# Shaping a nanobody against a BrnT family toxin

The starting design is a 124-residue nanobody that rests its CDR2 and CDR3 loops against the strands and neighbouring loops of a BrnT family toxin from Pseudomonadota.

Target sequence: MRVHFDPAKNERNVRNRGLSFELAAEFDFETALVYVDERRDYGETRYVALGLLDGRLHVLCFTEASDGIRVISFRKANSREVSRYAKVESSR

Starting design: DVQLVESGGGLVQPGGSLRLSCAASGRTSGTYSMGWFRQAPGKEREFIGAISLSTGITYYAVSEKGRFTISRDNSKNTLYLQMNSLRPEDTAVYYCAASERPSLDYRTEGYAYWGQGTLVTVSS

Backbone model:
Amino acid sequence: MRVHFDPAKNERNVRNRGLSFELAAEFDFETALVYVDERRDYGETRYVALGLLDGRLHVLCFTEASDGIRVISFRKANSREVSRYAKVESSR
Amino acid sequence: DVQLVESGGGLVQPGGSLRLSCAASGRTSGTYSMGWFRQAPGKEREFIGAISLSTGITYYAVSEKGRFTISRDNSKNTLYLQMNSLRPEDTAVYYCAASERPSLDYRTEGYAYWGQGTLVTVSS
């Protein structure tokens, strides 16, 4: 699976969050909660994934590419998102 | 063209579990995703979730509460829906669907191929 992204957005994310979009290649999609982002009509379907990177929960917003994903945003999860993840995982 | 056949539906008690299967056959090389929908009597078809065949990523409707899990067996072209903690409101005809577009959609218009459906009844 390849990871695509806007290099300028990645540089800002590294500068502001210390988190490269390249690390999405190590994101645990198998245990992630992935939902369709229905908040807006983006002209494309966008997904929000709540999943682990290096043992810590992160939020990855992405679209599908033919050979992988294109990252839109990537950050650590907040406390509400951690609670939601734990609650949903206990019901699986 | 892709043919889809659902199986595994039936009667189950509240709190029970059921595993649905969808066998895909025919010309599957152009298929980008497979997903599950359901339709309760008098309602529109409702998206449950899908899997991208190119990335293997599963994704779900925002309304999904974590009781359902989608998986597949690549060697058999079979999609599964594991349903746990079933409730009477889960009673519906469950449909398997396939898309030929790289951009996945959670709406019925994004899916070109449909199975016949399998009835799931959750009742005491």

The structures and binding outcomes here are all computational estimates, and none has been measured. Numbering runs sequentially along each chain, without an antibody scheme. Target residues are always identified as such; all others are the binder's.

In CDR2, Ile57 nestles against target Phe29, Val34 and Phe62, and Tyr59 against target Val34, Val36 and Tyr47. Ser52 hydrogen-bonds to target Glu64, while framework Tyr60 pairs its backbone with those of target Val34 and Val36. Leu104 and Tyr106 make the main CDR3 contacts. Each design is compared with the parent sequence, meaning the best so far.

## Design 1

Do T58L and S103Y make the nanobody bind better? No, it is predicted to bind worse.

Thr58 only grazes target Val34, as Ser103 does target Thr45. With both enlarged, the binder has no reliable placement. Crowding is possible, but neither substitution can be singled out.

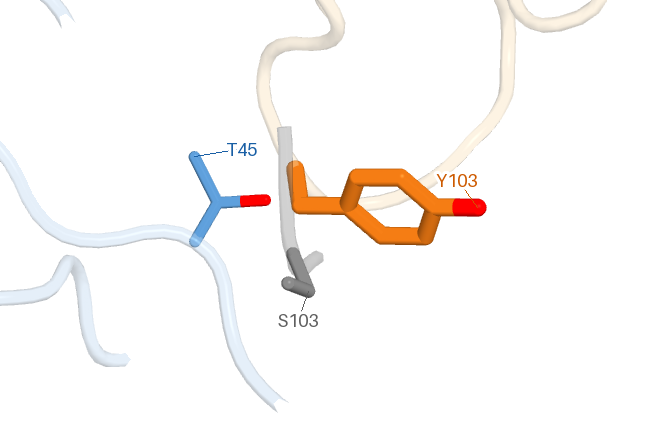
S103Y beside target Thr45, with the old side chain gray, the new one orange and the target blue. These views use one predicted model apiece and draw its polar contacts as dashes; the discussion ignores those that don't recur across predictions.

## Design 2

What is the binding outcome of T55S, L104F, D105N and Y106R? A predicted reduction.

In the parent sequence, Thr55 lies against target Gly68, Leu104 against target Tyr47 and Glu64, and Tyr106 against target Val36 and Glu38. Asp105 skims target Thr45. Reshaping so much packing at once may be why no dependable pose emerges.

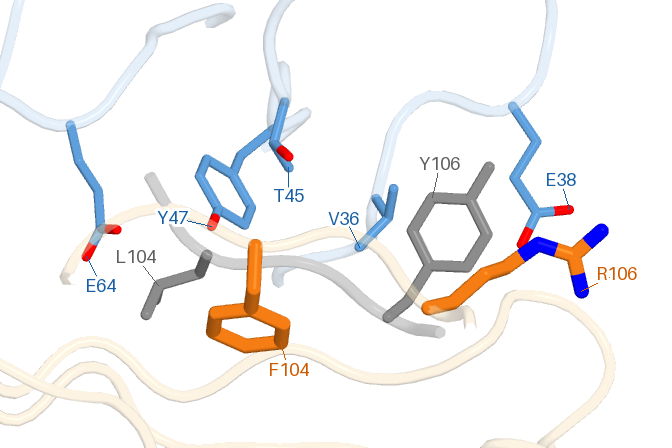
L104F and Y106R with target Val36, Glu38, Thr45, Tyr47 and Glu64.

## Design 3

Do T31I, T58P, P102S and Y106R reduce affinity? Yes, predicted affinity decreases.

Of these positions, only Tyr106 makes substantial contact, and the new complex is too uncertain to read. Proline lacks a backbone NH, so at position 58 it might disturb the stretch carrying Ile57 and Tyr59.

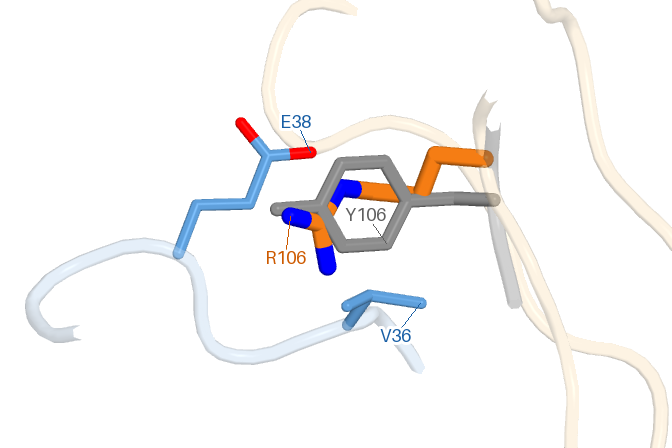
Y106R with target Val36 and Glu38.

## Design 4

Do T58R and Y111S improve binding? Yes, predicted binding goes up greatly.

Where Thr58 hardly reaches the target, the long, positive Arg58 forms a salt bridge with target Glu30 and hydrogen-bonds to its backbone, despite the like charge of target Arg92 nearby. Pro102 gains contact with target Glu64, and Ser103 and Asp105 with target Thr45, though Tyr106 leaves target Val36. Position 111 has no steady contact either way, so arginine is the likelier cause, although it is not tested alone. Both substitutions enter the parent sequence.

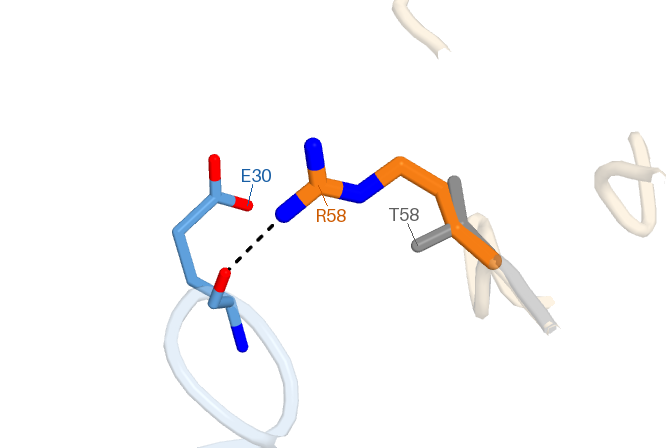
T58R with target Glu30.

## Design 5

What do R58T, P102T, S103T and R107L do to binding? They bring a large predicted reduction.

Thr58 gives up the bonds to target Glu30, and Leu107 cannot make the hydrogen bond that Arg107 donates to the backbone of target Asp37. Thr102 loosens from target Glu64, while Thr103 still meets target Thr45. Losing two arginines beside acidic residues plausibly explains the drop.

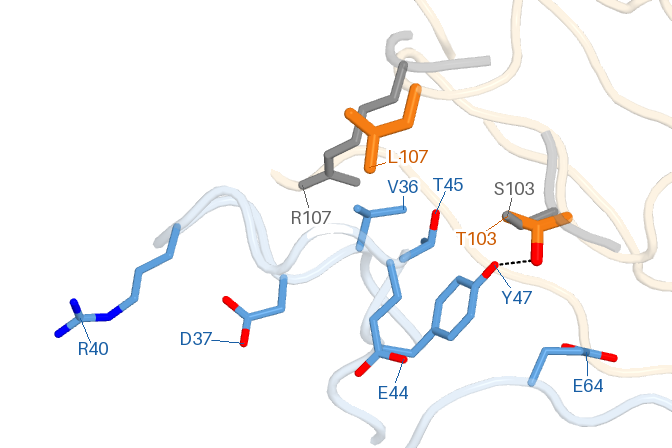
S103T and R107L with target residues including Asp37, Glu44 and Thr45.

## Design 6

Do S54N and R107M lower affinity? Yes, computed affinity falls sharply.

Asn54 trades serine's hydrogen bond with target Glu64 for one to the backbone of target Ser66. Nonpolar Met107 loses the bond to target Asp37, and other CDR3 contacts with target Glu38, Thr45 and Glu64 also go, suggesting that the loop loosens.

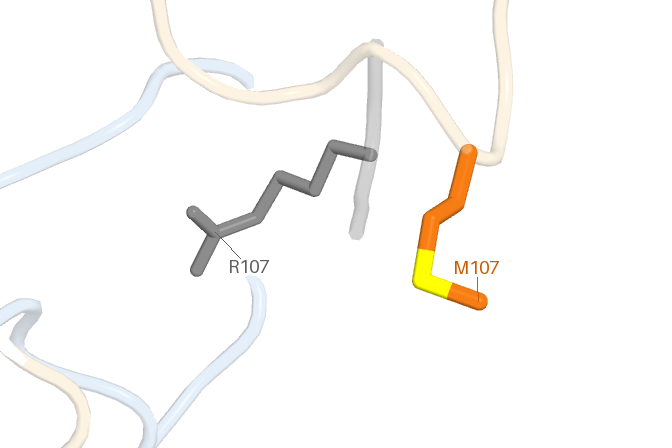
R107M, with the old binder laid onto the new pose and no target residue near enough to draw.

## Design 7

Do T31V, R58T, E100V and R101S strengthen binding? No, modelled binding is far worse.

Positions 31, 100 and 101 have no lasting contact before or after. The direct loss is Arg58's hold on target Glu30, accompanied by CDR3 contacts with target Thr45 and Glu64.

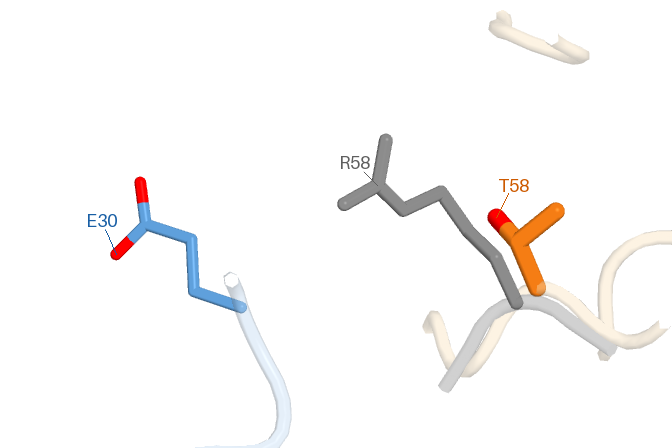
R58T with target Glu30.

## Design 8

What comes of S52T, I57T, S103V and Y106R? A large reduction in predicted binding.

No trustworthy pose remains. Threonine at 57 is smaller and more polar than isoleucine, probably a poor match for target Phe29, Val34 and Phe62. Branching at 52 and 103 could also upset contacts with target Glu64 and Thr45.

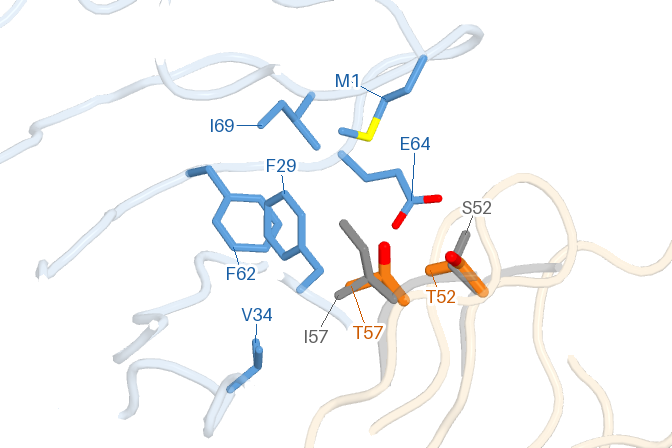
I57T and S52T laid onto the earlier pose, with target Phe29, Val34, Phe62 and Glu64.

## Design 9

Do T31V, R58T, P102S and Y106R reduce affinity? No, predicted affinity holds about steady.

The bonds to target Glu30 and Asp37 disappear, and Ser102 and Arg106 only brush target Glu64 and Glu38, respectively. Thr55 exchanges target Met1 for target Glu64. These contacts do not explain the even result, which shows that Arg58 is not always indispensable. The parent sequence stays.

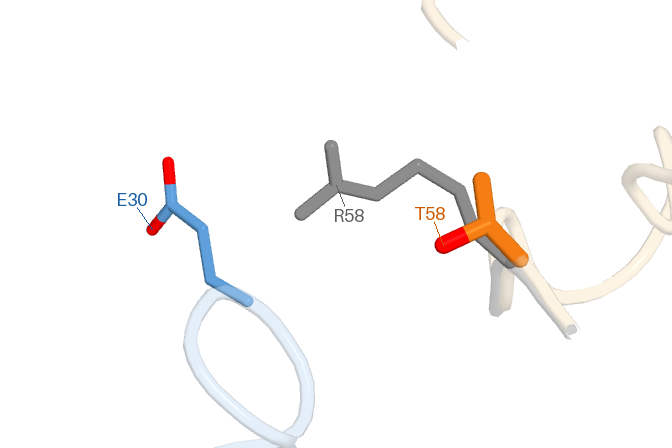
R58T beside target Glu30.

## Design 10

Do Y59F and S103G make the nanobody bind better? No, it is expected to bind much worse.

Phe59 keeps tyrosine's packing, and Gly103 swaps contact with target Thr45 for a backbone hydrogen bond to target Tyr47. Elsewhere, hydrogen bonds vanish between Ser54 and target Glu64, Tyr60 and target Val36, and Asp105 and target Thr45. The missing tyrosine hydroxyl or glycine's flexibility may shift how the binder sits.

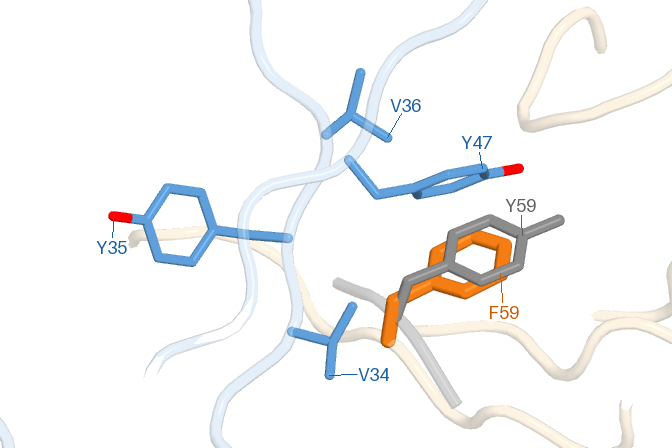
Y59F with target Val34, Tyr35, Val36 and Tyr47.

## Design 11

What is the outcome of S52T, I57T, S103V and D105N? A steep fall in computed binding.

Asp105 normally hydrogen-bonds to target Thr45, but this design cannot be placed with confidence. It shares its other three substitutions with design 8, which casts suspicion on that trio.

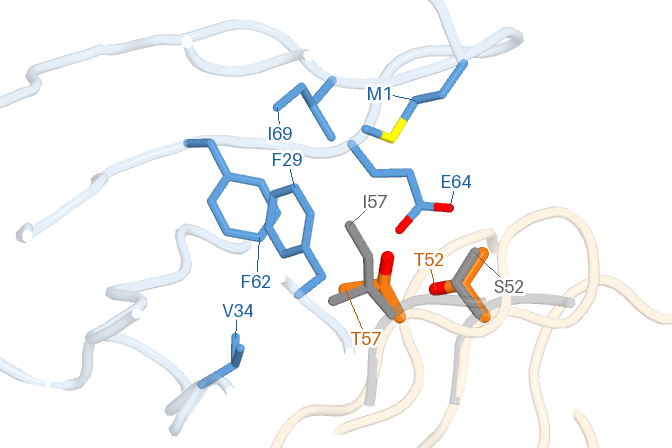
I57T and S52T overlaid on the earlier pose, with target Phe29, Val34, Phe62 and Glu64.

## Design 12

Do S54A, I57L, D105T and Y106F weaken affinity? Yes, predicted affinity drops greatly.

The new pose is uncertain. Alanine cannot supply Ser54's hydrogen bond to target Glu64, and leucine, though hydrophobic, branches differently from Ile57 and may fit less well. Contacts with target Thr45 and Glu38 are also at stake.

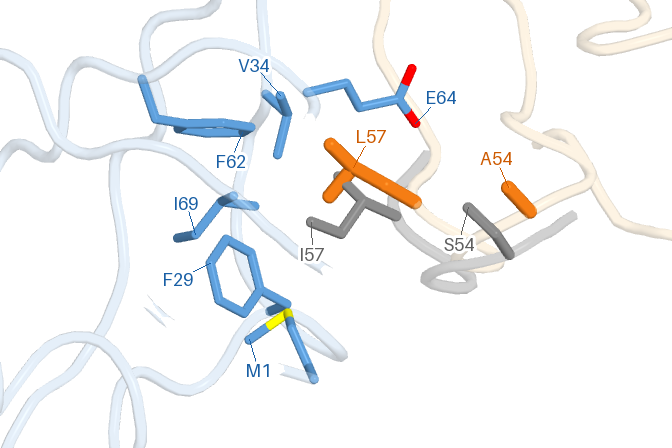
I57L and S54A with target Phe29, Val34, Phe62 and Glu64.

## Design 13

Do T55S, R58K, P102H and R107L help binding? No, predicted binding is far weaker.

The replaced residues contact target Met1, Gly68, Glu30, Glu64 and Asp37, and no clear arrangement survives. Lysine preserves the charge at 58, but that is evidently insufficient alongside the other changes.

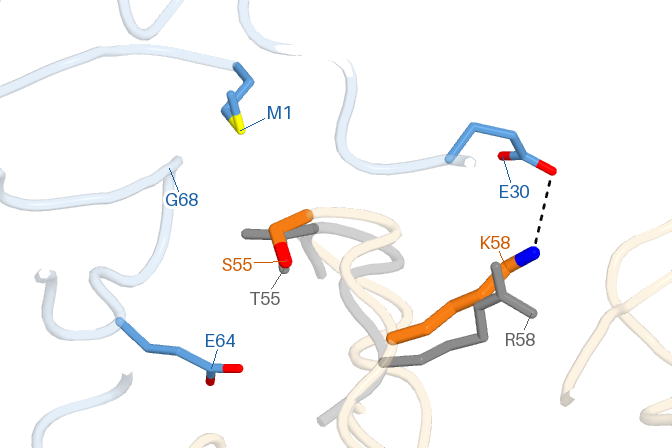
T55S and R58K with target Met1, Glu30, Glu64 and Gly68.

## Design 14

What follows from T55R, I57L, S103K and Y106N? A large loss of modelled binding.

Long, charged side chains replace small ones lying against target Met1, Gly68 and Thr45. They may not fit, but with Ile57 and Tyr106 also changed and no reliable pose, the cause stays open.

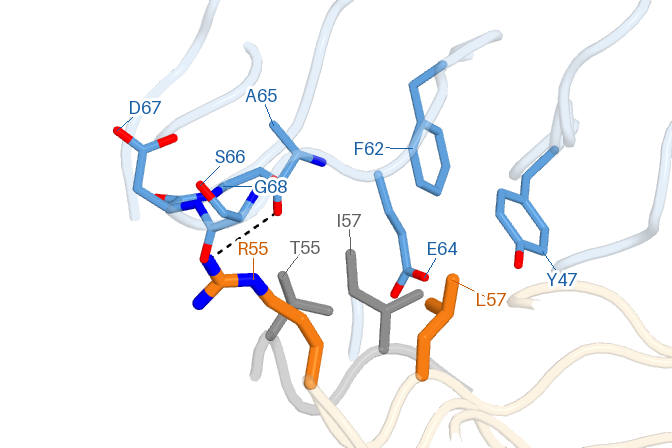
I57L and T55R with target residues including Phe62, Glu64 and Gly68.

## Design 15

Do I57Y and S103L reduce affinity? Yes, expected affinity decreases sharply.

The binder finds no convincing seat. Tyrosine may be too bulky for Ile57's place against target Phe29, Val34 and Phe62, and leucine may crowd Ser103's place beside target Thr45.

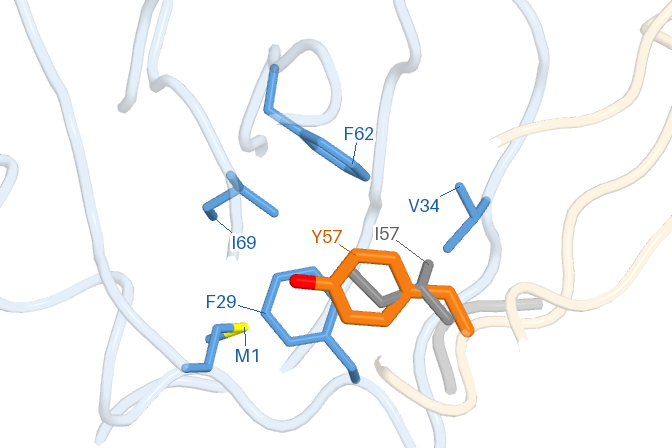
I57Y with target Met1, Phe29, Val34, Phe62 and Ile69.

## Design 16

Do L53F, R101S, P102S and Y106R improve binding? Yes, predicted binding goes up.

Pro102 merely rests against target Glu64, whereas Ser102 hydrogen-bonds to it. Positions 53 and 101 make no steady contact, and packing with target Glu38 is lost at both 106 and Val62. A hydroxyl suits a carboxylate, so the new bond may help, though P102S comes with no gain in designs 3 and 9. All four substitutions are carried forward.

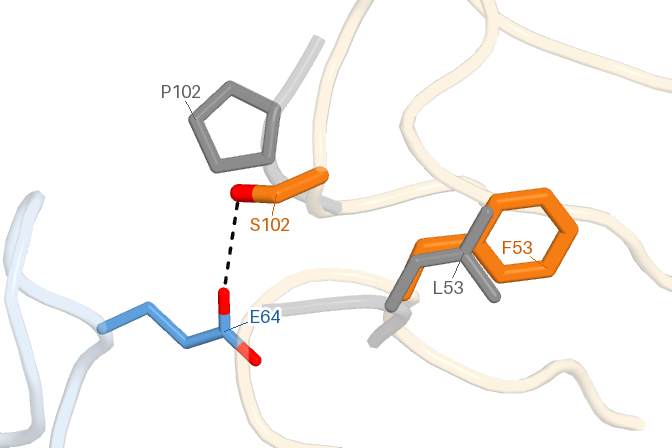
P102S and L53F with target Glu64.

## Design 17

What is the binding outcome of S52G, I57L, S102R and R107S? A large predicted reduction.

Two serines that bond to target Glu64 are replaced, along with the well-packed Ile57 and the now lightly touching Arg107. The complex is poorly defined, plausibly because polar and hydrophobic anchors are disturbed together.

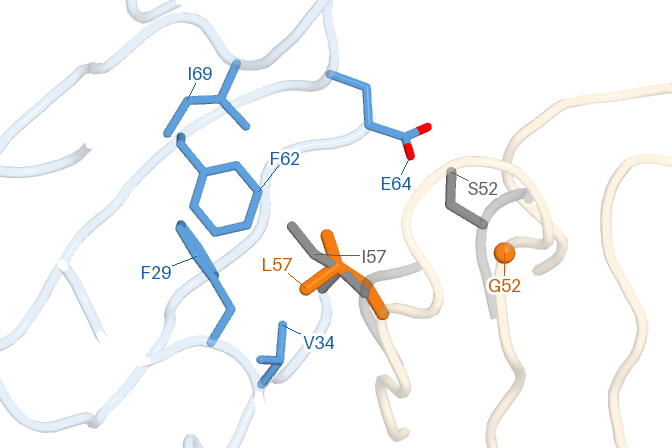
I57L and S52G with target Phe29, Val34, Phe62, Glu64 and Ile69.

## Design 18

Do D105N and E109Q lower affinity? No, computed affinity increases.

Asn105 keeps aspartate's hydrogen bond to target Thr45, and position 109 has no steady contact either way, so the contacts do not explain the gain. Turning two acids into neutral amides may ease repulsion from the target's acidic residues. Both join the parent sequence.

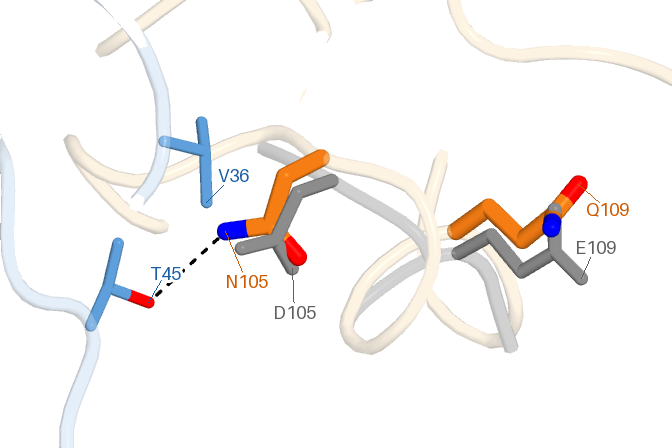
D105N and E109Q with target Val36 and Thr45.

## Design 19

Do R58A and S102D make the nanobody bind better? No, it is predicted to bind worse.

Ala58 cannot reach target Glu30, and Asp102 loses the bond to target Glu64, probably through like-charge repulsion. Ser54 also releases that glutamate and Thr55 leaves target Gly68. New bonds from Tyr32 and Ser103 to target Glu64 apparently do not compensate.

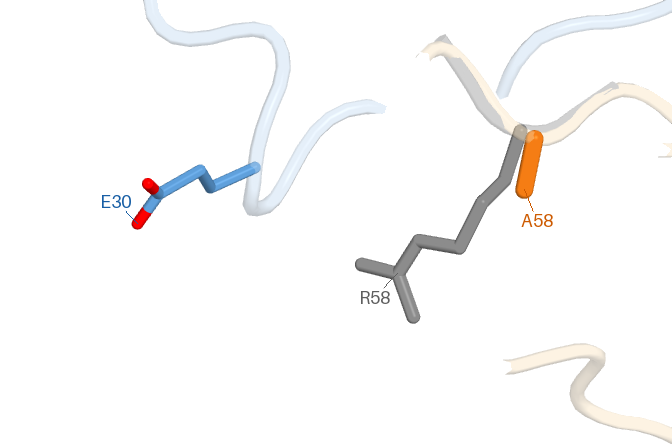
R58A with target Glu30.

## What this target wants

The best overall is design 18, predicted to bind far better than the start, with a confidently modelled interface. It carries L53F, T58R, R101S, P102S, D105N, Y106R, E109Q and Y111S.

Final design: DVQLVESGGGLVQPGGSLRLSCAASGRTSGTYSMGWFRQAPGKEREFIGAISFSTGIRYYAVSEKGRFTISRDNSKNTLYLQMNSLRPEDTAVYYCAASESSSLNRRTQGSAYWGQGTLVTVSS

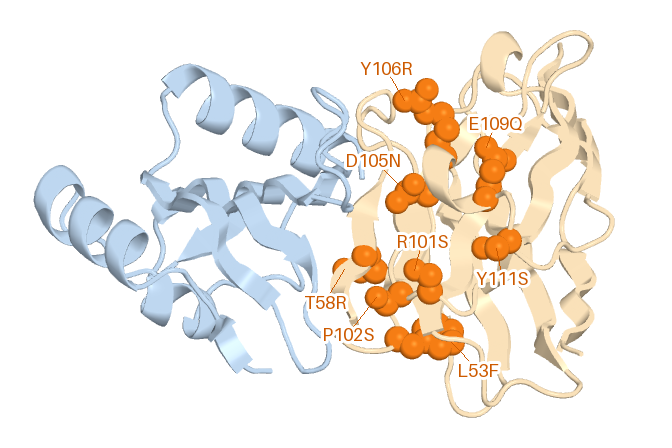
The final complex, with the target pale blue, the binder pale orange and side chains that differ from the start as orange spheres.

The predictions favor a hydrophobic centre, with Ile57 against target Phe29, Val34 and Phe62, Tyr59 alongside, and Tyr60's backbone paired with the target strand. Around it they favor small hydroxyl side chains: Ser52, Ser54, Thr55 and Ser102 all hydrogen-bond to target Glu64 in the final model, and Ser103 to target Tyr47.

At the edges, they favor positive or neutral polar residues. Arg58, Arg106 and Arg107 end up in salt bridges with target Glu30, Glu38 and Asp41, respectively, while Asn105 bonds to target Thr45.

No substitution is tested alone, so the cautions are inferences. The predictions argue against replacing Ile57, even with leucine, altering the serines at 52, 54 or 103, removing Arg107, or placing an acid beside target Glu64, and they usually favor keeping Arg58.